Substitutions in a minibinder against a Mesorhizobium ankyrin repeat protein

The target is an ankyrin repeat domain-containing protein from unclassified Mesorhizobium.

Target sequence: MRIIKIFSVISITAIISGYCDRGGDLFDAIISKNTDKAEAALKSGYDANCTTTDGVTPLLAAVNGKDISMVELILKYNGNPNTTYGGASPLYFAAIANCVECAQKIISYGGRFLADPVQISYLKNYKHTESAFWQSIISKDSKKN

Starting binder sequence: SEKEEEKIKEIKKILEEIEETLREIKEVIEKVKKGDEEAKVELIFLIFDLDILKLKLRSVLKQ

Predicted complex (target, then binder):
Amino acid sequence: MRIIKIFSVISITAIISGYCDRGGDLFDAIISKNTDKAEAALKSGYDANCTTTDGVTPLLAAVNGKDISMVELILKYNGNPNTTYGGASPLYFAAIANCVECAQKIISYGGRFLADPVQISYLKNYKHTESAFWQSIISKDSKKN
Amino acid sequence: SEKEEEKIKEIKKILEEIEETLREIKEVIEKVKKGDEEAKVELIFLIFDLDILKLKLRSVLKQ
Repeated sequence: MRIIKIFSVISITAIISGYCDRGGDLFDAIISKNTDKAEAALKSGYDANCTTTDGVTPLLAAVNGKDISMVELILKYNGNPNTTYGGASPLYFAAIANCVECAQKIISYGGRFLADPVQISYLKNYKHTESAFWQSIISKDSKKN
Repeated sequence: SEKEEEKIKEIKKILEEIEETLREIKEVIEKVKKGDEEAKVELIFLIFDLDILKLKLRSVLKQ
């Protein structure tokens, strides 16, 4: 069955073991939207910039969940607002998600809109990105010269 | 128990989403092979979604 095929490609051990031993509890807290647990992990010294095997950061996971409190918490503990996934910054992911408050927090901590021209063109598939808010962010950072 | 049945239902839902995401990846890879530049961007998002689903599955399994 398809479930058995998935397990043969993805080891159960790899799924259960955290992608980053020091960051596993932080990612669990982010996914469950448990801000108190996330803060406890960060205070105990967990790395706000630990990534999954494929390069997902705590900040990107929080933006994906549209969890504004989590986004701000991660930024307060030095989560990098300018890291990239596939060349695109957290502001790009906030644009896809239409999380205006996520974007405002990221910008206040020095986040920039980073994306290549094909990624910017791809945003046209998301009608909400035509808003004045998103367009000001996209055009502002694309005018580097 | 009722809690274990709910956990099993959640695991099945996540596994179904993983299977669907993998199916979409297969389709998008064919477009990437044909030089579709926007398909490359779509592929990045599908891989990101897959990694998020793996985190969700890990979280449920640790409950």

All structures here are computer models, and the binding effects are predicted from them rather than measured.

1. Binder E38, on helix 2, hydrogen-bonds to target S121 and rests against Y122. Would E38→L strengthen the binder's grip? Prediction: No, binding stays roughly where it was. Leucine touches both residues without the hydrogen bond, which suggests that the bond adds little. The starting design remains the parent, the best design so far, on which each step builds.

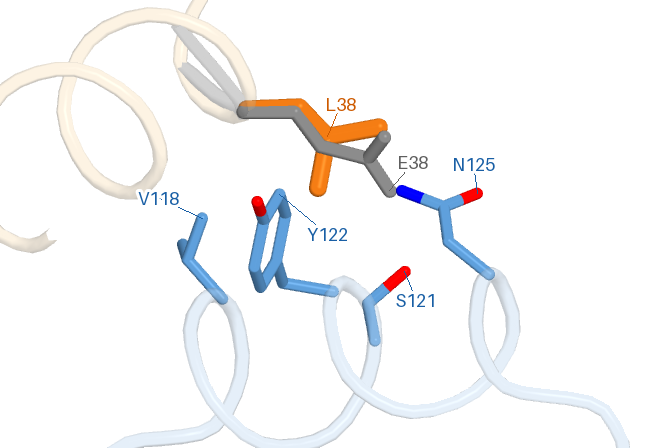
E38→L near target S121 and Y122, with the old side chain gray, the new one orange and target residues blue. Only one of the repeated predictions is pictured each time, with dashes for its possible hydrogen bonds; the discussion ignores those that don't recur across predictions.

2. Binder F48 lies against target V56, L60, N64, Y85 and F93; binder L55 meets target Y19, F27, I31 and T52; binder L57 touches target I15. Would one anticipate weaker binding from F48→W, L55→S and L57→T together? Prediction: Yes, far weaker. The binder cannot be placed reliably on the target, so there are no contacts to interpret, and no single substitution can be blamed.

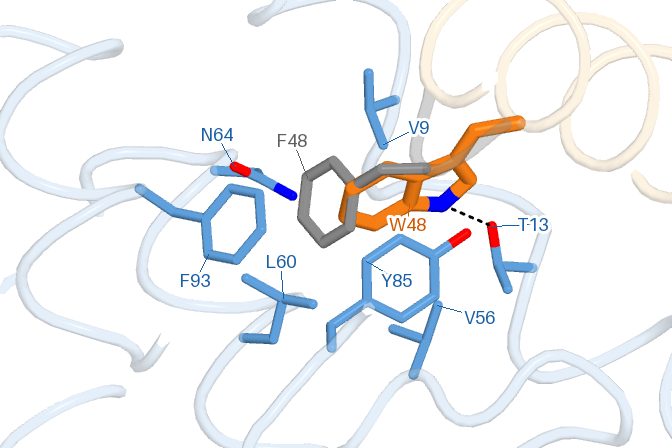
F48→W with target V56, L60, N64, Y85 and F93.

3. What is the binding consequence of E38→Q, at the binder position facing target S121 and Y122? Prediction: Essentially unaltered binding. Glutamine preserves the hydrogen bond and the packing, so the negative charge appears dispensable.

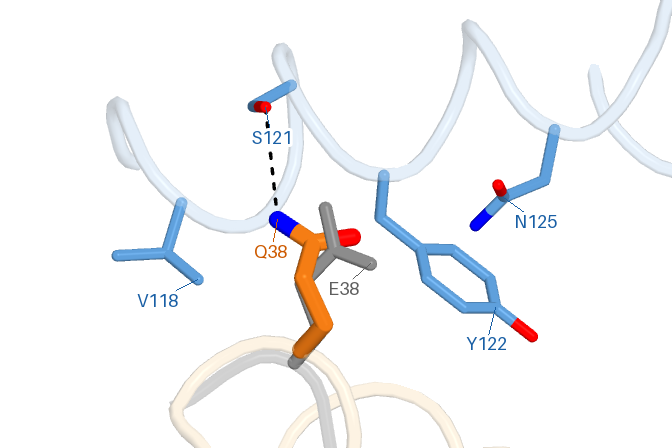
E38→Q beside target S121 and Y122.

4. Binder R58 touches target I15, I16 and G24, hydrogen-bonds to the G24 backbone and forms a salt bridge with D28. Would R58→L tighten the grip? Prediction: No, it stays about the same. Leucine finds no lasting partner, but binder S59 gains a hydrogen bond to target D28, which may compensate.

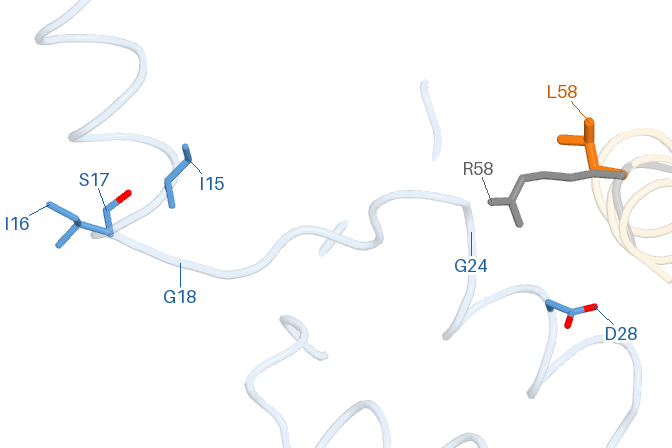
R58→L with target I15, I16, G24 and D28.

5. Binder F45 sits among target Y92, F93, I96 and Y122. Would one expect the F45→M variant to bind less well than the parent? Prediction: No, better binding is expected, and this becomes the parent. Methionine settles against just target F93 and I96, while binder D51 shifts its hydrogen bond from target T52 to Y85. A flexible nonpolar chain may fit this largely aromatic patch more comfortably than a rigid ring.

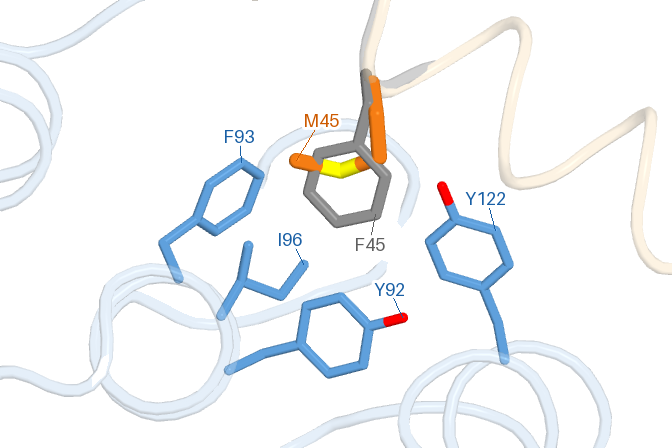
F45→M among target Y92, F93, I96 and Y122.

6. In this parent, binder E38 meets target S121 and Y122, binder I52 meets target A61 and N64, and binder L55 meets target F27, I31 and T52. What follows from E38→M, I52→L and L55→Y together? Prediction: Reduced binding. The binder shifts, its tyrosine misses target I31, and binder R58 loses its salt bridge to target D28. The larger ring may displace the helix, though this step cannot separate the substitutions.

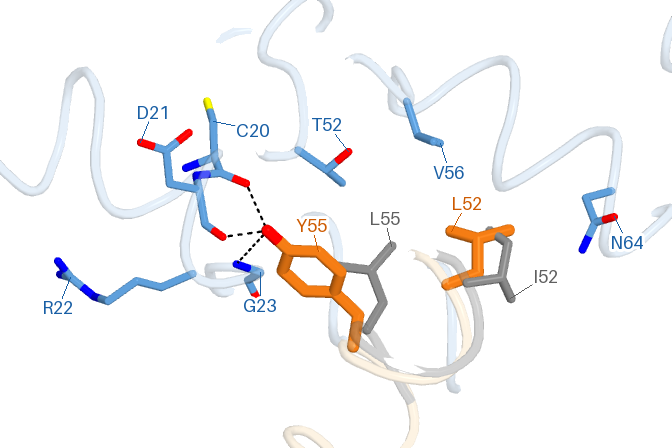
L55→Y and I52→L with target residues including T52, V56 and N64.

7. Binder L22 grazes target I6, binder S59 grazes target D28 and I31, and binder K62 pairs with target D25 and D28. Would L22→I, S59→R and K62→R strengthen the hold? Prediction: No, it changes little. Binder R62 keeps the salt bridges and I22 has no stable contact. Binder R59 lies along target D28, I31 and S32, without evident net benefit in this combination.

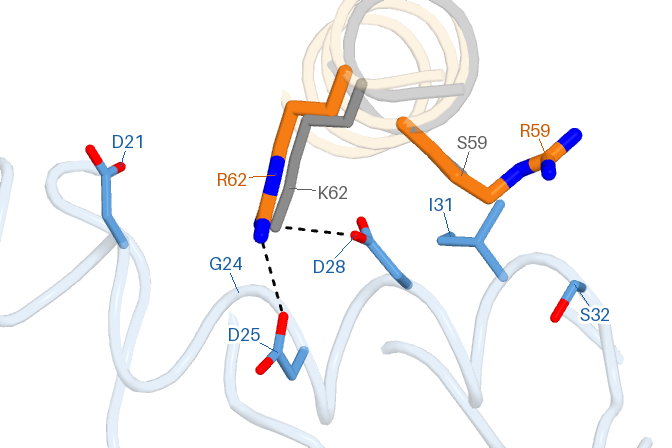
K62→R and S59→R near target D25, D28, I31 and S32.

8. Binder M45 contacts target F93 and I96. Would one anticipate weaker binding from M45→W? Prediction: Yes, weaker binding is anticipated. Tryptophan also reaches target Y92 and Y122, as phenylalanine does, yet both rings fare worse than methionine. Fit seems to matter more here than reach.

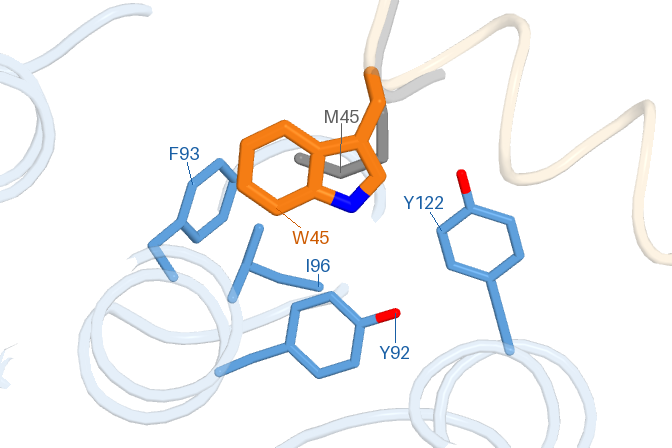
M45→W among target Y92, F93, I96 and Y122.

9. Binder L22 skims target I6, binder E38 contacts target S121 and Y122, and binder L55 covers target F27, I31 and T52. How do L22→I, E38→Q and L55→N affect binding? Prediction: Greatly reduced binding. The binder moves, and its asparagine retains only target T52, although its glutamine adds a hydrogen bond to the target V118 backbone. Since the other substitutions appear in neutral steps, lost nonpolar packing at binder position 55 is the likeliest cause.

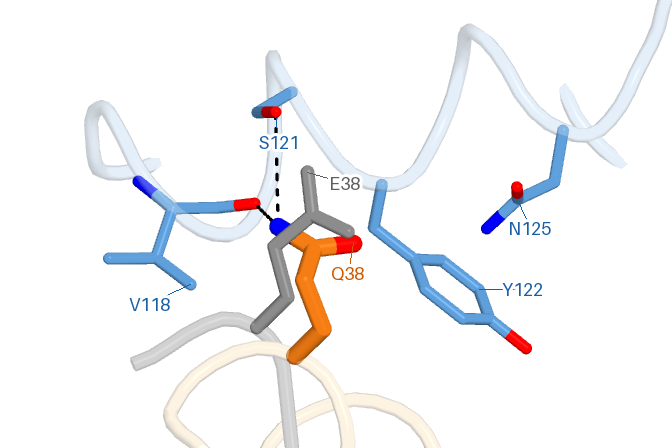
E38→Q with target V118, S121 and Y122.

10. Would L55→Y alone, replacing the leucine against target F27, I31 and T52, improve the grip? Prediction: No, it weakens the grip. Tyrosine keeps those partners, but binder I52 loses target N64, and binder D51 switches its hydrogen bond from target Y85 to T52. The ring may be too bulky to leave its neighbours undisturbed.

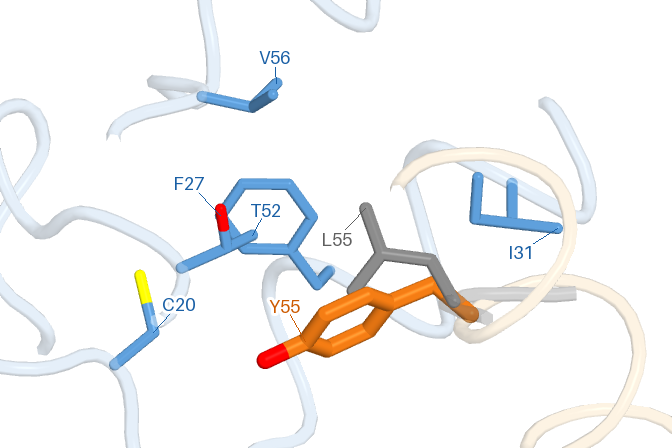
L55→Y beside target F27, I31 and T52.

11. Binder R58 now touches target G24 and pairs with D28. Should the R58→A variant bind less well than the parent? Prediction: No, comparable binding is expected. Alanine only brushes target I15, and binder K62 loses its salt bridges too, while binder S59 again hydrogen-bonds to target D28. These charge pairs apparently contribute little overall.

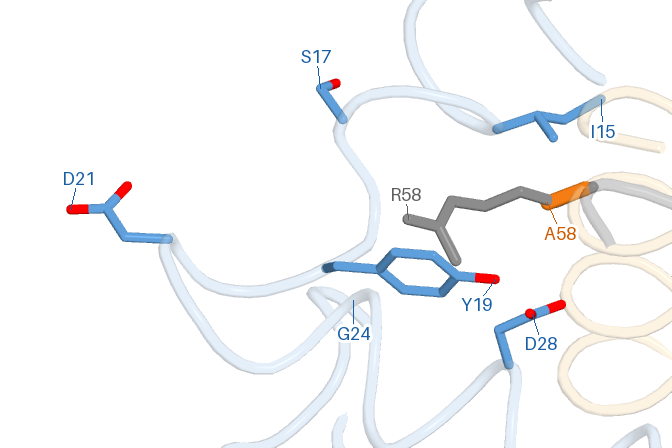
R58→A with target I15, G24 and D28.

12. Binder F48 nestles among target V56, L60, N64, Y85 and F93. What does F48→Q do to binding? Prediction: Sharply reduced binding. Glutamine gives up target V56 and N64, although its backbone hydrogen-bonds to target Y85. A polar amide is probably a poor replacement for a ring in this mostly hydrophobic site.

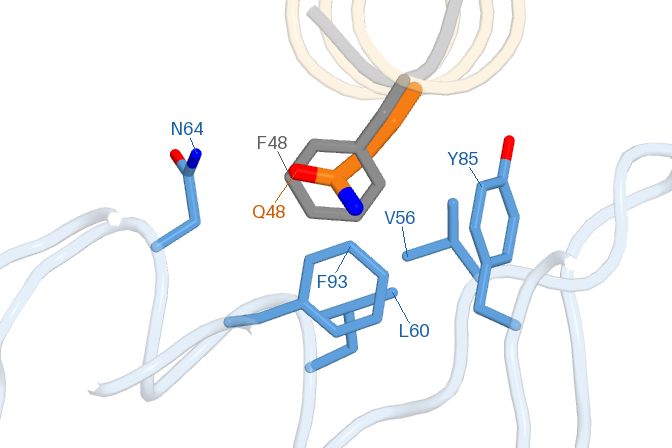
F48→Q among target V56, L60, N64, Y85 and F93.

13. Binder I18, on helix 1, has no persistent target contact in the parent. Would I18→L strengthen binding? Prediction: No, binding stays roughly level. Leucine reaches target F7, but that contact seems too peripheral to matter.

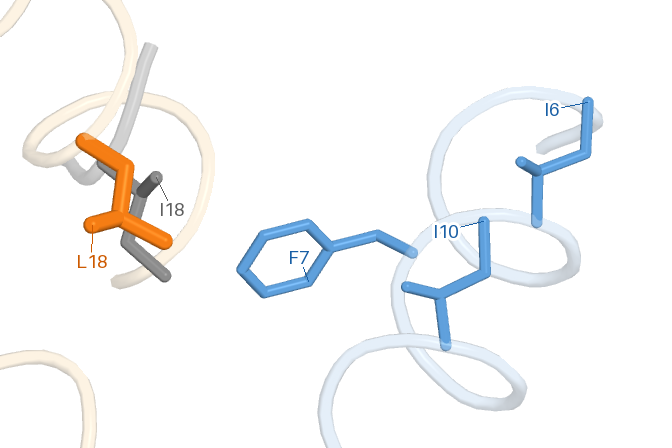
I18→L near target I6, F7 and I10.

14. Binder I52 rests on target A61 and N64. Would one anticipate a loss of binding with I52→W? Prediction: Yes, a large one. Tryptophan keeps those partners and adds target I31, so the contacts alone do not explain the loss. Crowding by the much larger side chain is one possibility.

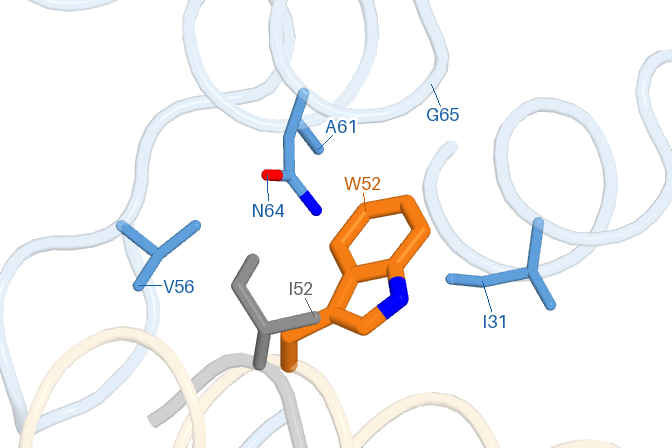
I52→W with target I31, A61 and N64.

15. Binder E38 meets target S121 and Y122, binder I47 brushes target Y85, and binder S59 skims target D28 and I31. What is the consequence of E38→L, I47→N and S59→H? Prediction: Enhanced binding, and this becomes the parent. Leucine lies against target S121 and Y122, asparagine still only brushes target Y85, and histidine rests on target I31 and S32. Binder D51 returns its hydrogen bond to target T52. The histidine's packing may help, given that E38→L alone is neutral in step 1, but no variant isolates the source of the gain.

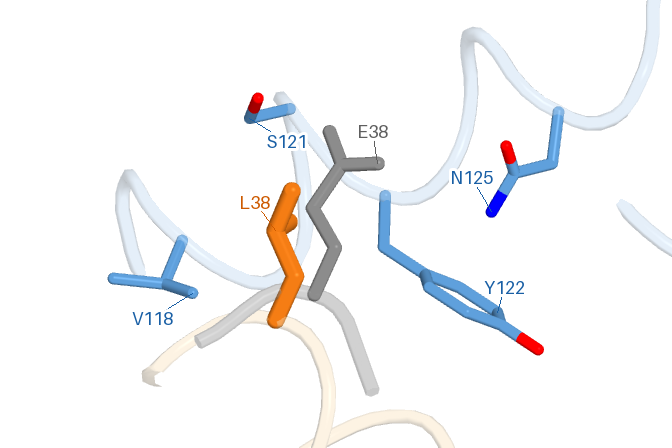
E38→L beside target V118, S121 and Y122.

16. Binder D51 hydrogen-bonds to target T52 and touches V56, close to the like-charged target D54. Binder I52 meets target A61 and N64, and binder K56 meets target I31. Would D51→G, I52→M and K56→L strengthen the grip? Prediction: No, it stays about the same, and the parent stands. Methionine keeps isoleucine's partners, while glycine and leucine make only glancing contact. Relief of charge repulsion may offset the lost hydrogen bond and packing.

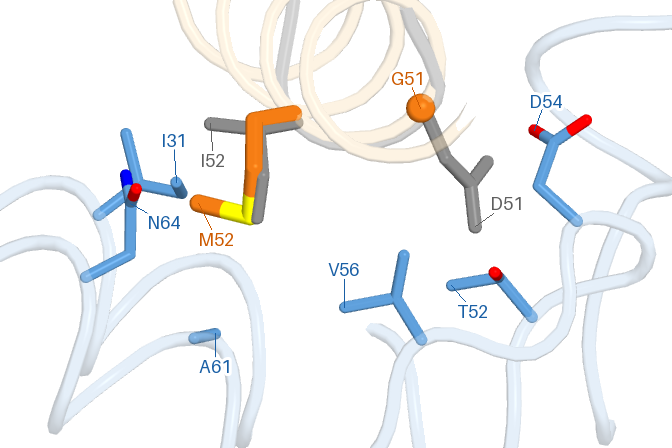
I52→M and D51→G near target T52, D54, V56, A61 and N64.

The best design overall comes from step 15 and carries E38→L, F45→M, I47→N and S59→H. It is predicted to bind far better than the starting design.

Final binder sequence: SEKEEEKIKEIKKILEEIEETLREIKEVIEKVKKGDELAKVELIMLNFDLDILKLKLRHVLKQ

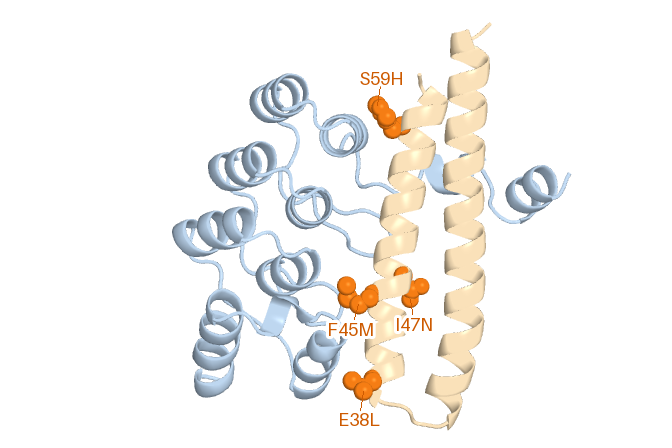
The final complex, with the target pale blue, the binder pale orange and side chains that differ from the start as orange spheres.

What does this target want from a binder? The predictions favor a closely fitted nonpolar face on helix 2. They favor phenylalanine at binder position 48, against target V56, L60, Y85 and F93, and leucine at binder position 55, against target F27 and I31. Binder position 45 does best with flexible methionine, against target F93 and I96, and position 52 suits a medium-sized nonpolar residue such as isoleucine. Binder L38, N47 and H59 are favored as a set.

The predictions argue against the aromatic rings tried at binder position 45, glutamine at 48, tryptophan at 52, and tyrosine or, probably, small polar residues at 55. Charges at binder positions 38 and 58 appear optional, and touching more of the target does not by itself improve predicted binding.